An exposed β-sheet offers a binder no obvious pocket. On this RNA-binding protein from unclassified Betaproteobacteria, the strands present leucine, methionine and phenylalanine beside charged side chains, so a partner must cover nonpolar surface without leaving nearby polar groups unsatisfied.

The target sequence: MKSLAGCGDAASLRSAVSELCAEFGRVTRIDILTMAEAEKRRALCFLRLESAAQERRLMSTLGVPRFGEDVLVVVDLAPATACSG

The starting antibody Fv: VH: QVQLQESGPGLVKPSETLSLTCSISGVSINDQLWSWIRQSPGKGLEWIGYIIVNITTQYNPSLKSRLTISVDTSKNQFSLKITSVTAADTAVYYCASGPPPDKLGLDYWGQGTPVTVSS VL: EIVLTQSPATLSVSPGGRASLSCRASQSVDDYLSWYQQKPGQAPRLVIYGASNRATDISPRFSGSRSGTDFNLTISRMQSGDFAVYFCQQIHNGLITFGQGTKLEIK

A model of the two together, with the target as the first chain:
Amino acid sequence: MKSLAGCGDAASLRSAVSELCAEFGRVTRIDILTMAEAEKRRALCFLRLESAAQERRLMSTLGVPRFGEDVLVVVDLAPATACSG
Amino acid sequence: QVQLQESGPGLVKPSETLSLTCSISGVSINDQLWSWIRQSPGKGLEWIGYIIVNITTQYNPSLKSRLTISVDTSKNQFSLKITSVTAADTAVYYCASGPPPDKLGLDYWGQGTPVTVSS
Amino acid sequence: EIVLTQSPATLSVSPGGRASLSCRASQSVDDYLSWYQQKPGQAPRLVIYGASNRATDISPRFSGSRSGTDFNLTISRMQSGDFAVYFCQQIHNGLITFGQGTKLEIK
């Protein structure tokens, strides 16, 4: 599980994930599903980079899985009051 | 072709457990969001819950205490249990799936199976 | 908690005409709103997802749009197969809700 716990909303999270991925390649698509589970909030971030090689390097470096054709990054969220960059 | 088919008893007694199974063909259960939805004349369409295998299970908060959604990957099936049923649980039950989350809609639906809760 | 309110409850349109159906969300759902068509005795069928994207094999006569929390489905050049009940559906914080439906009937 990737630690971007400072982000409180989808727009801020989209930016943070894109910046995190910049060293691997340009993000061509991000879709985000936020959810509350028990006492915590999570975001499922489904993303693509420009190439499969970039995606494989991202996956191996961050230890994140694939979902269908996307790379899936699951993030713990802070309460809705704050998001840090 | 992707096909979803609901199965289970059409009649359930009050206070007992409603159990339904959705059989999936044409796609791996691990690649989509799998949802249960029901439809009744008094309430229209009501989302019950969904599962994304090995990632998350989400339930309608109004029903959550009575719900279990489970998966049998070896049979490519997922199931619904609703405990302590009442007449309010009488409905047509659908299983449905969403394509990759970038679409966030439910592309595939079963034909629906009517369930009546009655003595 | 997110309530989707559809209007009108029933809309009568002549064949060849234009229909505009409204769905209002009680709070922001971003673009995560879908439209479904349902004919008697059938399961719902996805028509629009992501507020404005047509589902596979859906005619360009169907168009979705968003303004803030107000969403519209427009159907031009109405054909006999378009007369049905239409539902909007949203997903927010992992929870799904549906609108109560708009019946689109022949005038």

The structures and binding outcomes here are all computed predictions, with no affinity measurements behind them. Heavy- and light-chain residues carry the prefixes H: and L: and are numbered sequentially along each chain; target residues have no prefix. Each variant is built on, and compared with, the reference, the best design up to that point.

The first variant is L:Tyr32→Arg + L:Asn93→Asp. The tyrosine hydrogen-bonds to the backbone of Ile32, and the asparagine to Thr34. Predicted binding stays put. L:Asp93 keeps the Thr34 bond, engages Ala36 and forms a salt bridge with Arg41, but L:Arg32 only grazes Ala10, and H:Asp102 loses its salt bridge to Arg29. Gains and losses may cancel.

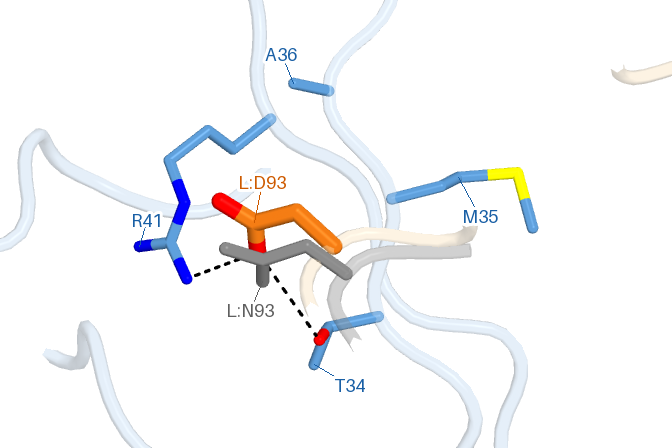
L:Asn93→Asp near Thr34, Ala36 and Arg41, with the old side chain gray, the new one orange and target residues blue. Here and below, any dashes link polar atoms that lie close in one sampled model; some don't hold up in repeat predictions, and the text doesn't count them.

H:Pro101→Val + L:Gly94→Leu replaces a proline resting on Phe46 and a glycine whose backbone hydrogen-bonds to that of Thr34. The pair is predicted to reduce affinity sharply, and no reliable docking emerges. Proline and glycine both have unusual backbone preferences, so either replacement could distort its loop.

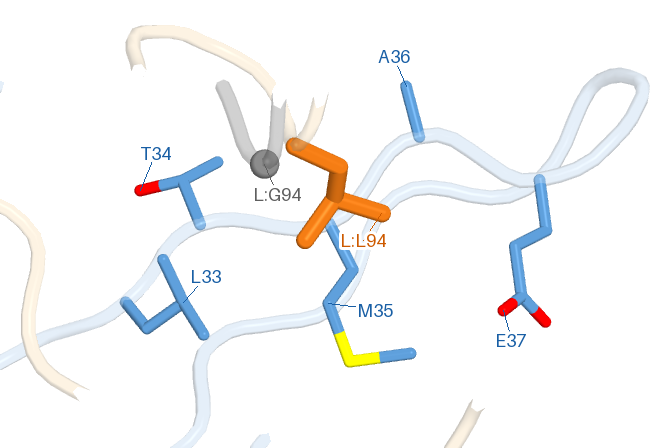
L:Gly94→Leu beside the target stretch from Leu33 to Glu37.

In H:Ile55→Ser + L:Tyr32→Glu, the outgoing isoleucine lies against Leu44 and Leu72 and makes a backbone hydrogen bond to Arg42, while the tyrosine bonds to Ile32. The model reads this as a large loss for binding. The complex is too uncertain to interpret, though serine plausibly covers the leucines poorly, and glutamate brings negative charge toward Asp31.

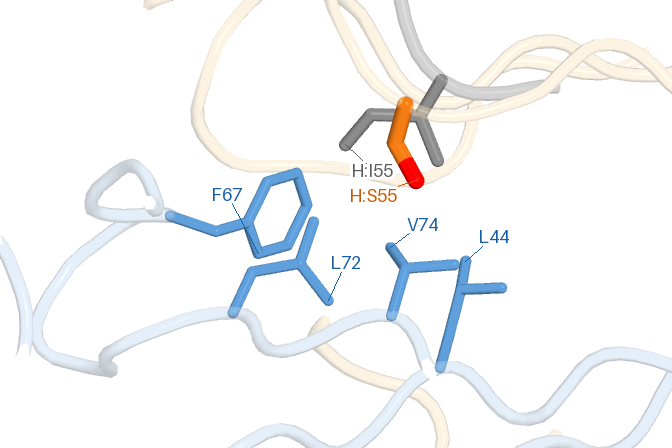
H:Ile55→Ser with Leu44, Phe67, Leu72 and Val74.

H:Tyr50→Leu + H:Asp102→Lys changes a tyrosine that brushes Leu33 and Met35, and an aspartate that pairs with Arg29 but sits near the like-charged Asp31. All told, the variant is predicted to bind no differently. Neither new residue holds a contact, H:Gln58 releases Met35 and Glu37, and H:Pro101 settles against Arg29. The Arg29 salt bridge seems dispensable, perhaps because repulsion from Asp31 offsets it.

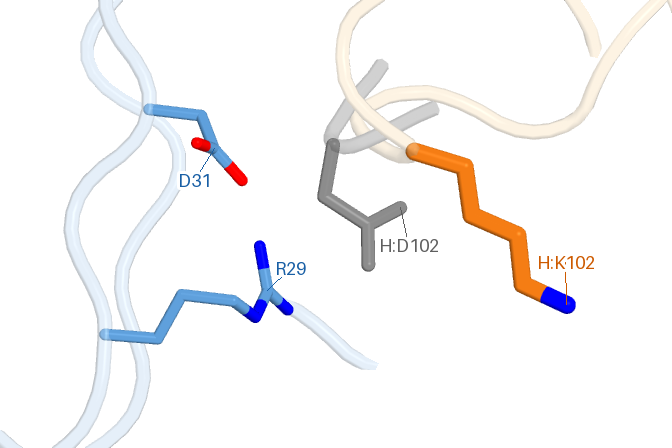
H:Asp102→Lys with Arg29 and Asp31.

H:Thr56→Leu + L:Asn93→Ser removes a threonine that touches Met35 and hydrogen-bonds to Glu37, along with the asparagine bonded to Thr34. Predicted binding goes down. H:Leu56 reaches Met35 and Leu44 but cannot bond to Glu37, and L:Ser93 barely meets the target. H:Gln58 also loses Glu37, and H:Ile55 loses Arg42 and Leu44. The added nonpolar contact probably fails to repay the broken hydrogen bonds.

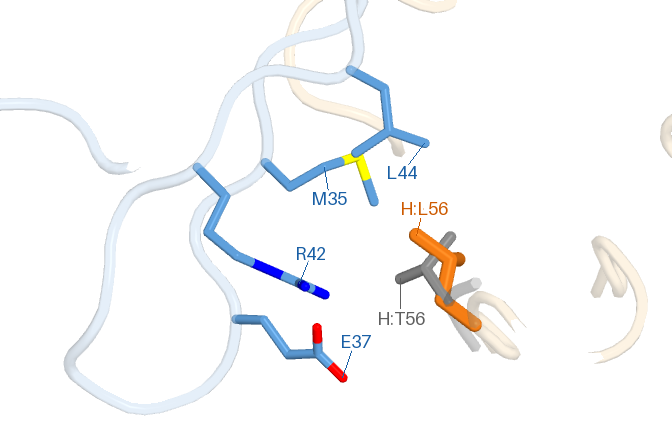
H:Thr56→Leu among Met35, Glu37, Arg42 and Leu44.

H:Asp31→Ser + H:Thr56→Asp alters the same threonine and an aspartate that skims Phe67 and Gly68. Compared with the reference, it is predicted to reduce affinity, and its placement on the target is uncertain. A carboxylate beside Glu37 would turn a hydrogen bond into a repulsion, which is a plausible cause.

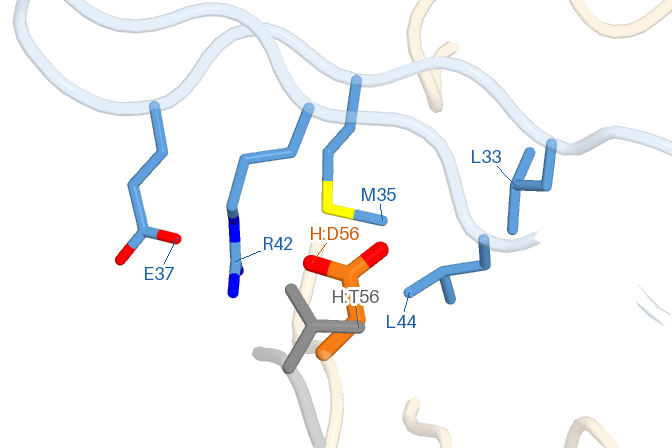
H:Thr56→Asp with Met35, Glu37 and Arg42 among its neighbors.

H:Ile52→Thr + L:Ile91→Trp replaces isoleucines that rest on Phe67 and Leu33, respectively. The prediction amounts to a severe loss for binding, with no trustworthy complex. Threonine offers less nonpolar surface and tryptophan may be too bulky, but their effects cannot be separated.

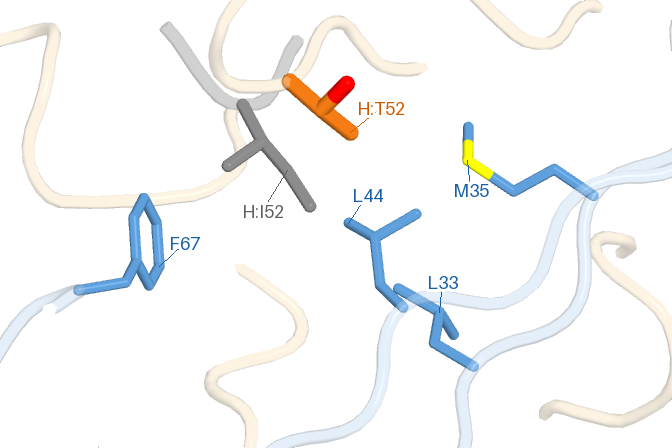
H:Ile52→Thr with Leu33, Met35, Leu44 and Phe67.

H:Asp31→Ser + L:Asn93→Thr revisits the light touch on Phe67 and Gly68 and the hydrogen bond to Thr34. On balance, the variant is expected to bind as the reference does. H:Ser31 stays marginal, and L:Thr93 skims Thr34 through Ala36 without that bond. Both positions appear tolerant, which points to H:Asp56 as the liability in the earlier H:Ser31 variant.

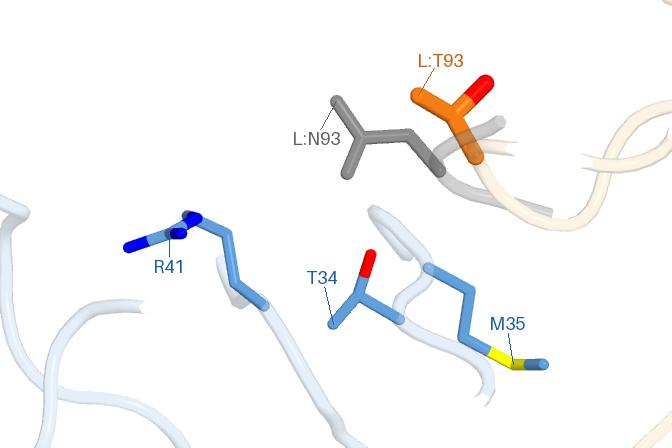
L:Asn93→Thr near Thr34, Met35 and Arg41.

H:Asp31→Ser + L:Tyr32→Arg again changes the aspartate near Phe67, now with the tyrosine bonded to Ile32. Computed binding holds steady. L:Arg32 takes over the bond to the Ile32 backbone, though it approaches the like-charged Arg14, and H:Pro101 gains contact with Leu33. The aromatic ring seems not to be essential.

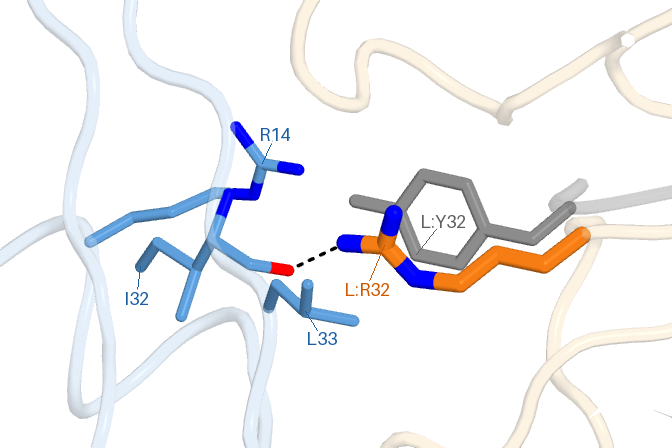
L:Tyr32→Arg with Arg14, Ile32 and Leu33.

H:Thr56→Leu + H:Asp102→Glu replaces the partners of Glu37 and Arg29. The combination is predicted to lower affinity. H:Glu102 loses Arg29 yet stays near Asp31. H:Leu56 again covers Met35 and Leu44, while the bonds from H:Ile55 to Arg42 and from H:Gln58 to Glu37 again disappear. The repetition suggests that threonine supports a local polar network that leucine disrupts.

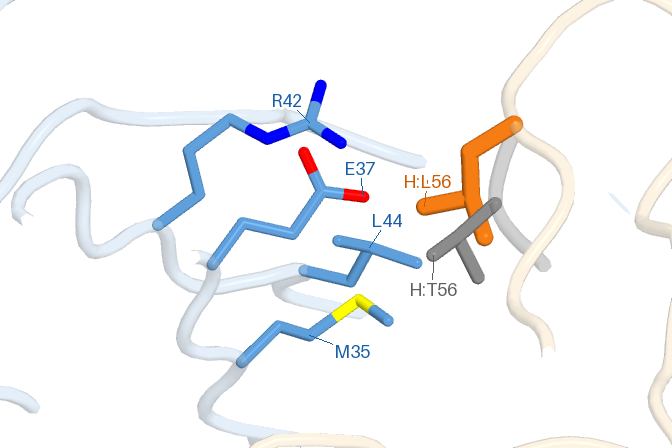
H:Thr56→Leu with Met35, Glu37, Arg42 and Leu44.

L:Tyr32→Thr + L:Asn93→Asp changes the residues hydrogen-bonded to Ile32 and Thr34. By the model's account, this is neutral for binding. L:Thr32 falls out of contact, while L:Asp93 keeps Thr34 and again reaches Ala36 and Arg41. As before, the Arg29 salt bridge lapses, so one ion pair may simply be traded for another.

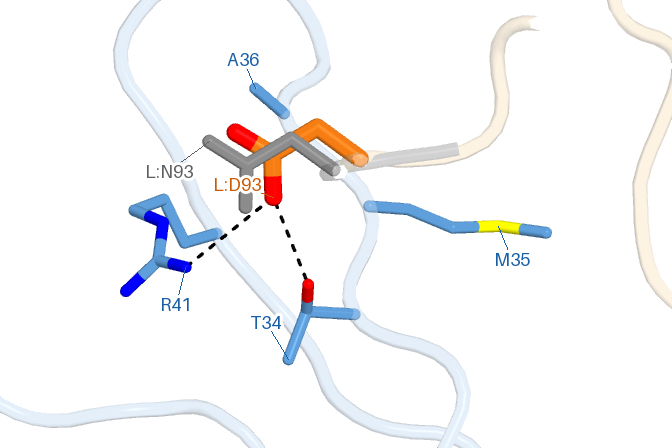
L:Asn93→Asp with Thr34, Met35, Ala36 and Arg41.

H:Gln32→Asn + L:His92→Leu involves a glutamine that grazes Phe67 and a histidine with no lasting contact. Overall, predicted binding is no different. The new residues are just as peripheral. H:Asp102 lets go of Arg29 and H:Gln58 of Met35, apparently at little cost.

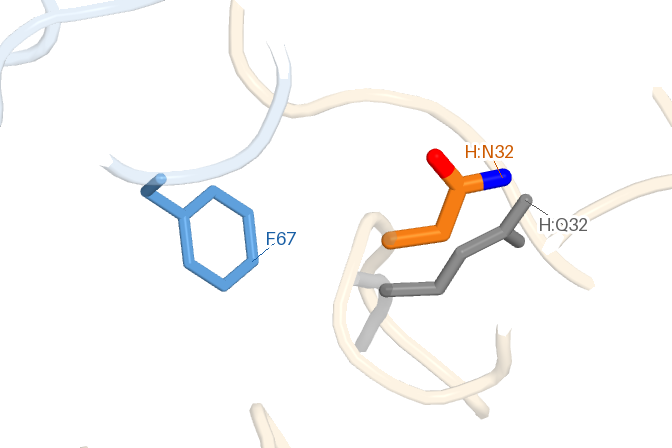
H:Gln32→Asn beside Phe67.

H:Lys103→Arg + H:Leu104→Phe changes adjacent residues of the third heavy-chain loop, neither in steady contact with the target. Predicted binding goes up greatly, and this variant becomes the reference. H:Arg103 forms a salt bridge with Asp31, and H:Phe104 lies on Leu33 and Phe46. H:Pro101 meets Arg29 as H:Asp102 leaves it. Covering exposed nonpolar surface while pairing the adjacent charge is the likely benefit, although the replacements' shares are unresolved.

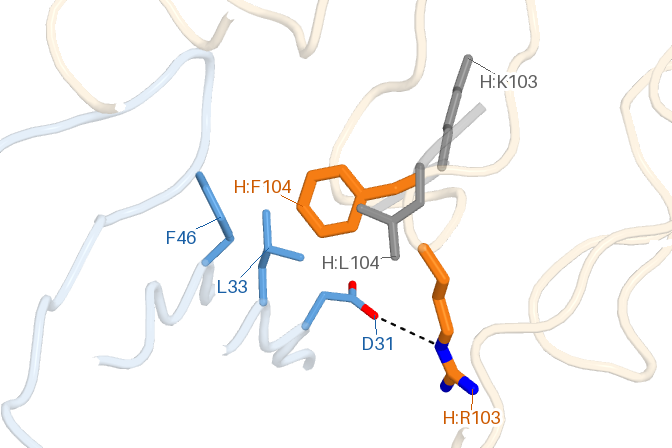
H:Lys103→Arg + H:Leu104→Phe with Asp31, Leu33 and Phe46.

H:Asn30→Tyr + H:Phe104→Arg exchanges an asparagine at the fringe of Phe67 and the ring on Leu33 and Phe46. Relative to the new reference, it is predicted to reduce affinity greatly. H:Tyr30 remains marginal, whereas H:Arg104 abandons the nonpolar patch and sits near Arg29, which H:Pro101 no longer touches. Lost packing and charge repulsion at H:104 are the probable causes.

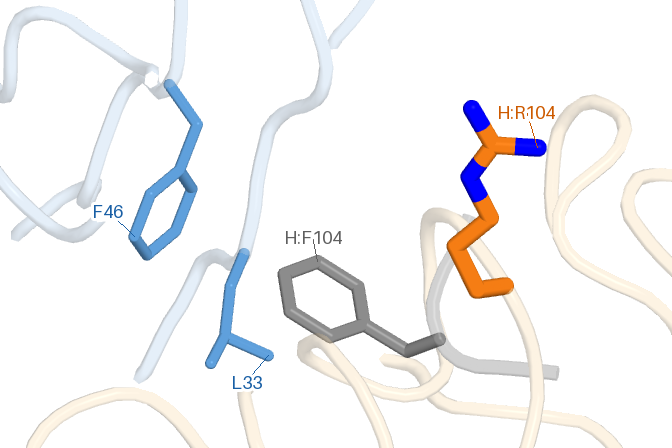
H:Phe104→Arg with Leu33 and Phe46.

H:Arg103→Lys + L:His92→Pro replaces the arginine that lies against and pairs with Asp31, and the histidine that holds no contact. The model counts this as a gain for binding, and both replacements are carried into the reference. H:Lys103 keeps the salt bridge, so arginine is not required. L:Pro92 stays off the target, and L:Asp30 loses a salt bridge to Arg14. These contacts do not explain the gain; proline may help by stiffening its loop.

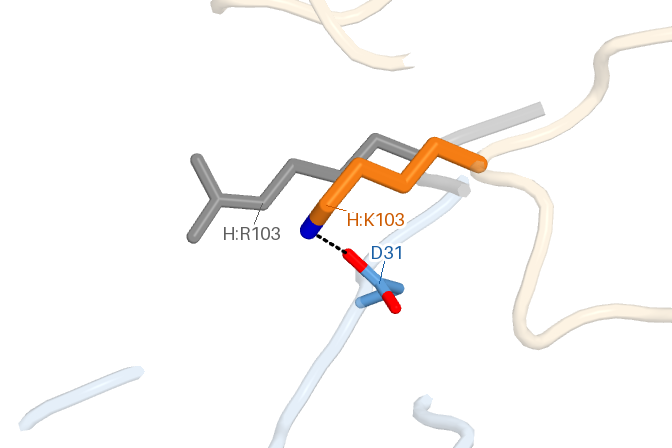
H:Arg103→Lys beside Asp31.

H:Asn30→Ser + H:Pro100→Tyr changes the asparagine near Phe67 and a proline seated on Phe46 and Phe67. Taken together, they give a variant expected to bind more weakly. H:Ser30 is still peripheral, H:Tyr100 touches both rings and extends to Gly68 and Asp70, and L:Asp30 regains Arg14. The broader contact does not account for the decline, which may reflect the loss of proline's backbone constraint.

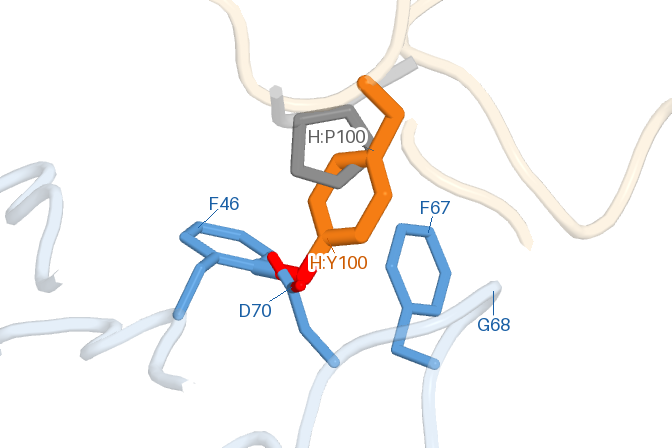
H:Pro100→Tyr among Phe46, Phe67, Gly68 and Asp70.

H:Asn30→Ser + L:Leu33→Phe combines that same fringe replacement with one at a leucine lacking steady target contact. Predicted binding stays level. Neither new residue engages appreciably, although L:Tyr32 packs against Ile32 and the Arg14 salt bridge returns. Since H:Ser30 is tolerated here, H:Tyr100 is the likelier source of the preceding loss.

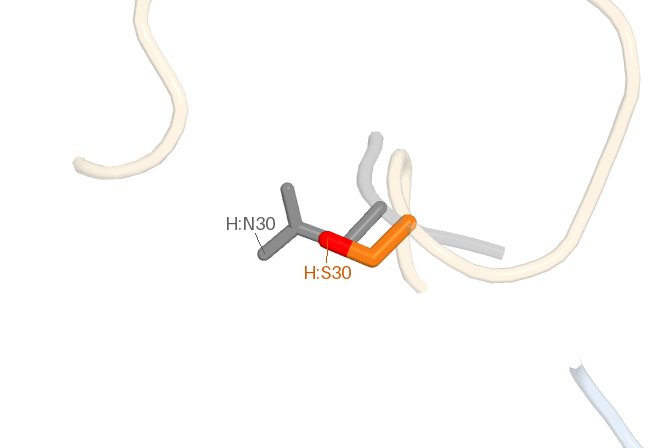
H:Asn30→Ser, with no target residue near enough to be drawn.

H:Thr56→Gly + H:Phe104→Pro removes the threonine on Met35 and Glu37, and the ring that now spans Asp31, Ile32, Leu33 and Phe46. The pair is predicted to reduce affinity steeply. The binder shifts on the target: H:Gly56 makes only glancing contact, H:Pro104 holds none, H:Ile55 leaves Leu72 and H:Gln58 leaves Glu37. New contacts elsewhere apparently cannot make up for these losses.

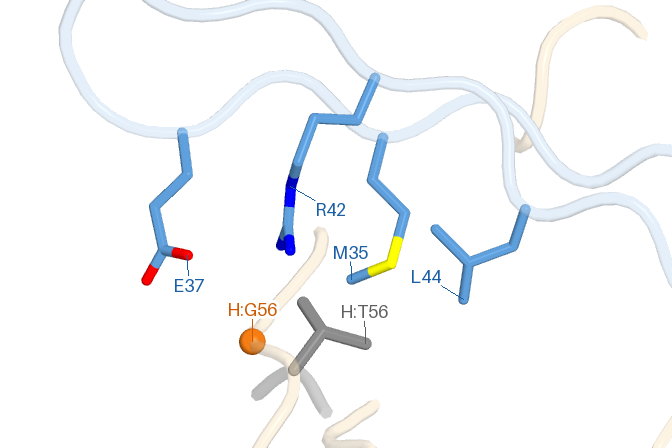
H:Thr56→Gly with Met35, Glu37, Arg42 and Leu44.

The best design overall is therefore the reference established by H:Arg103→Lys + L:His92→Pro. With the original lysine restored, it differs from the start only by H:Leu104→Phe + L:His92→Pro. It is predicted to bind far better than the start, and its interface is modelled with confidence.

The final sequence: VH: QVQLQESGPGLVKPSETLSLTCSISGVSINDQLWSWIRQSPGKGLEWIGYIIVNITTQYNPSLKSRLTISVDTSKNQFSLKITSVTAADTAVYYCASGPPPDKFGLDYWGQGTPVTVSS VL: EIVLTQSPATLSVSPGGRASLSCRASQSVDDYLSWYQQKPGQAPRLVIYGASNRATDISPRFSGSRSGTDFNLTISRMQSGDFAVYFCQQIPNGLITFGQGTKLEIK

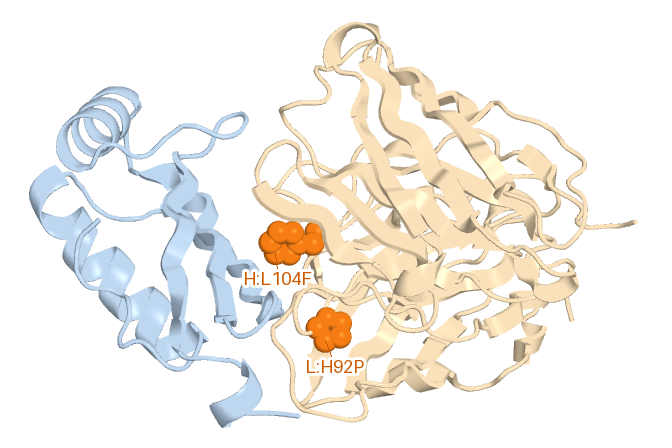
The whole final complex, with the target pale blue, the binder pale orange and the side chains that differ from the start as orange spheres.

The predictions favor nonpolar cover over the sheet, with matched polar groups around it. H:104 suits an aromatic ring on Leu33 and Phe46, next to a positive side chain at H:103 for Asp31. H:56 suits threonine, which touches Met35 and, with H:Gln58, hydrogen-bonds to Glu37. H:100 appears best left as proline against Phe46 and Phe67, and proline at L:92 accompanies a gain without touching the target.

On weaker evidence, since they were changed only in pairs, the predictions also favor keeping H:Ile52 on Phe67, H:Ile55 on Leu44 and Leu72, L:Ile91 on Leu33, H:Pro101 against Arg29, and L:Gly94 bonded to the Thr34 backbone. They disfavor arginine or proline at H:104, and leucine, aspartate or glycine at H:56. Salt bridges to Arg14, Arg29 and Arg41 come and go with no clear predicted benefit, and do not appear worth pursuing at the expense of the central packing or the hydrogen bonds to Glu37.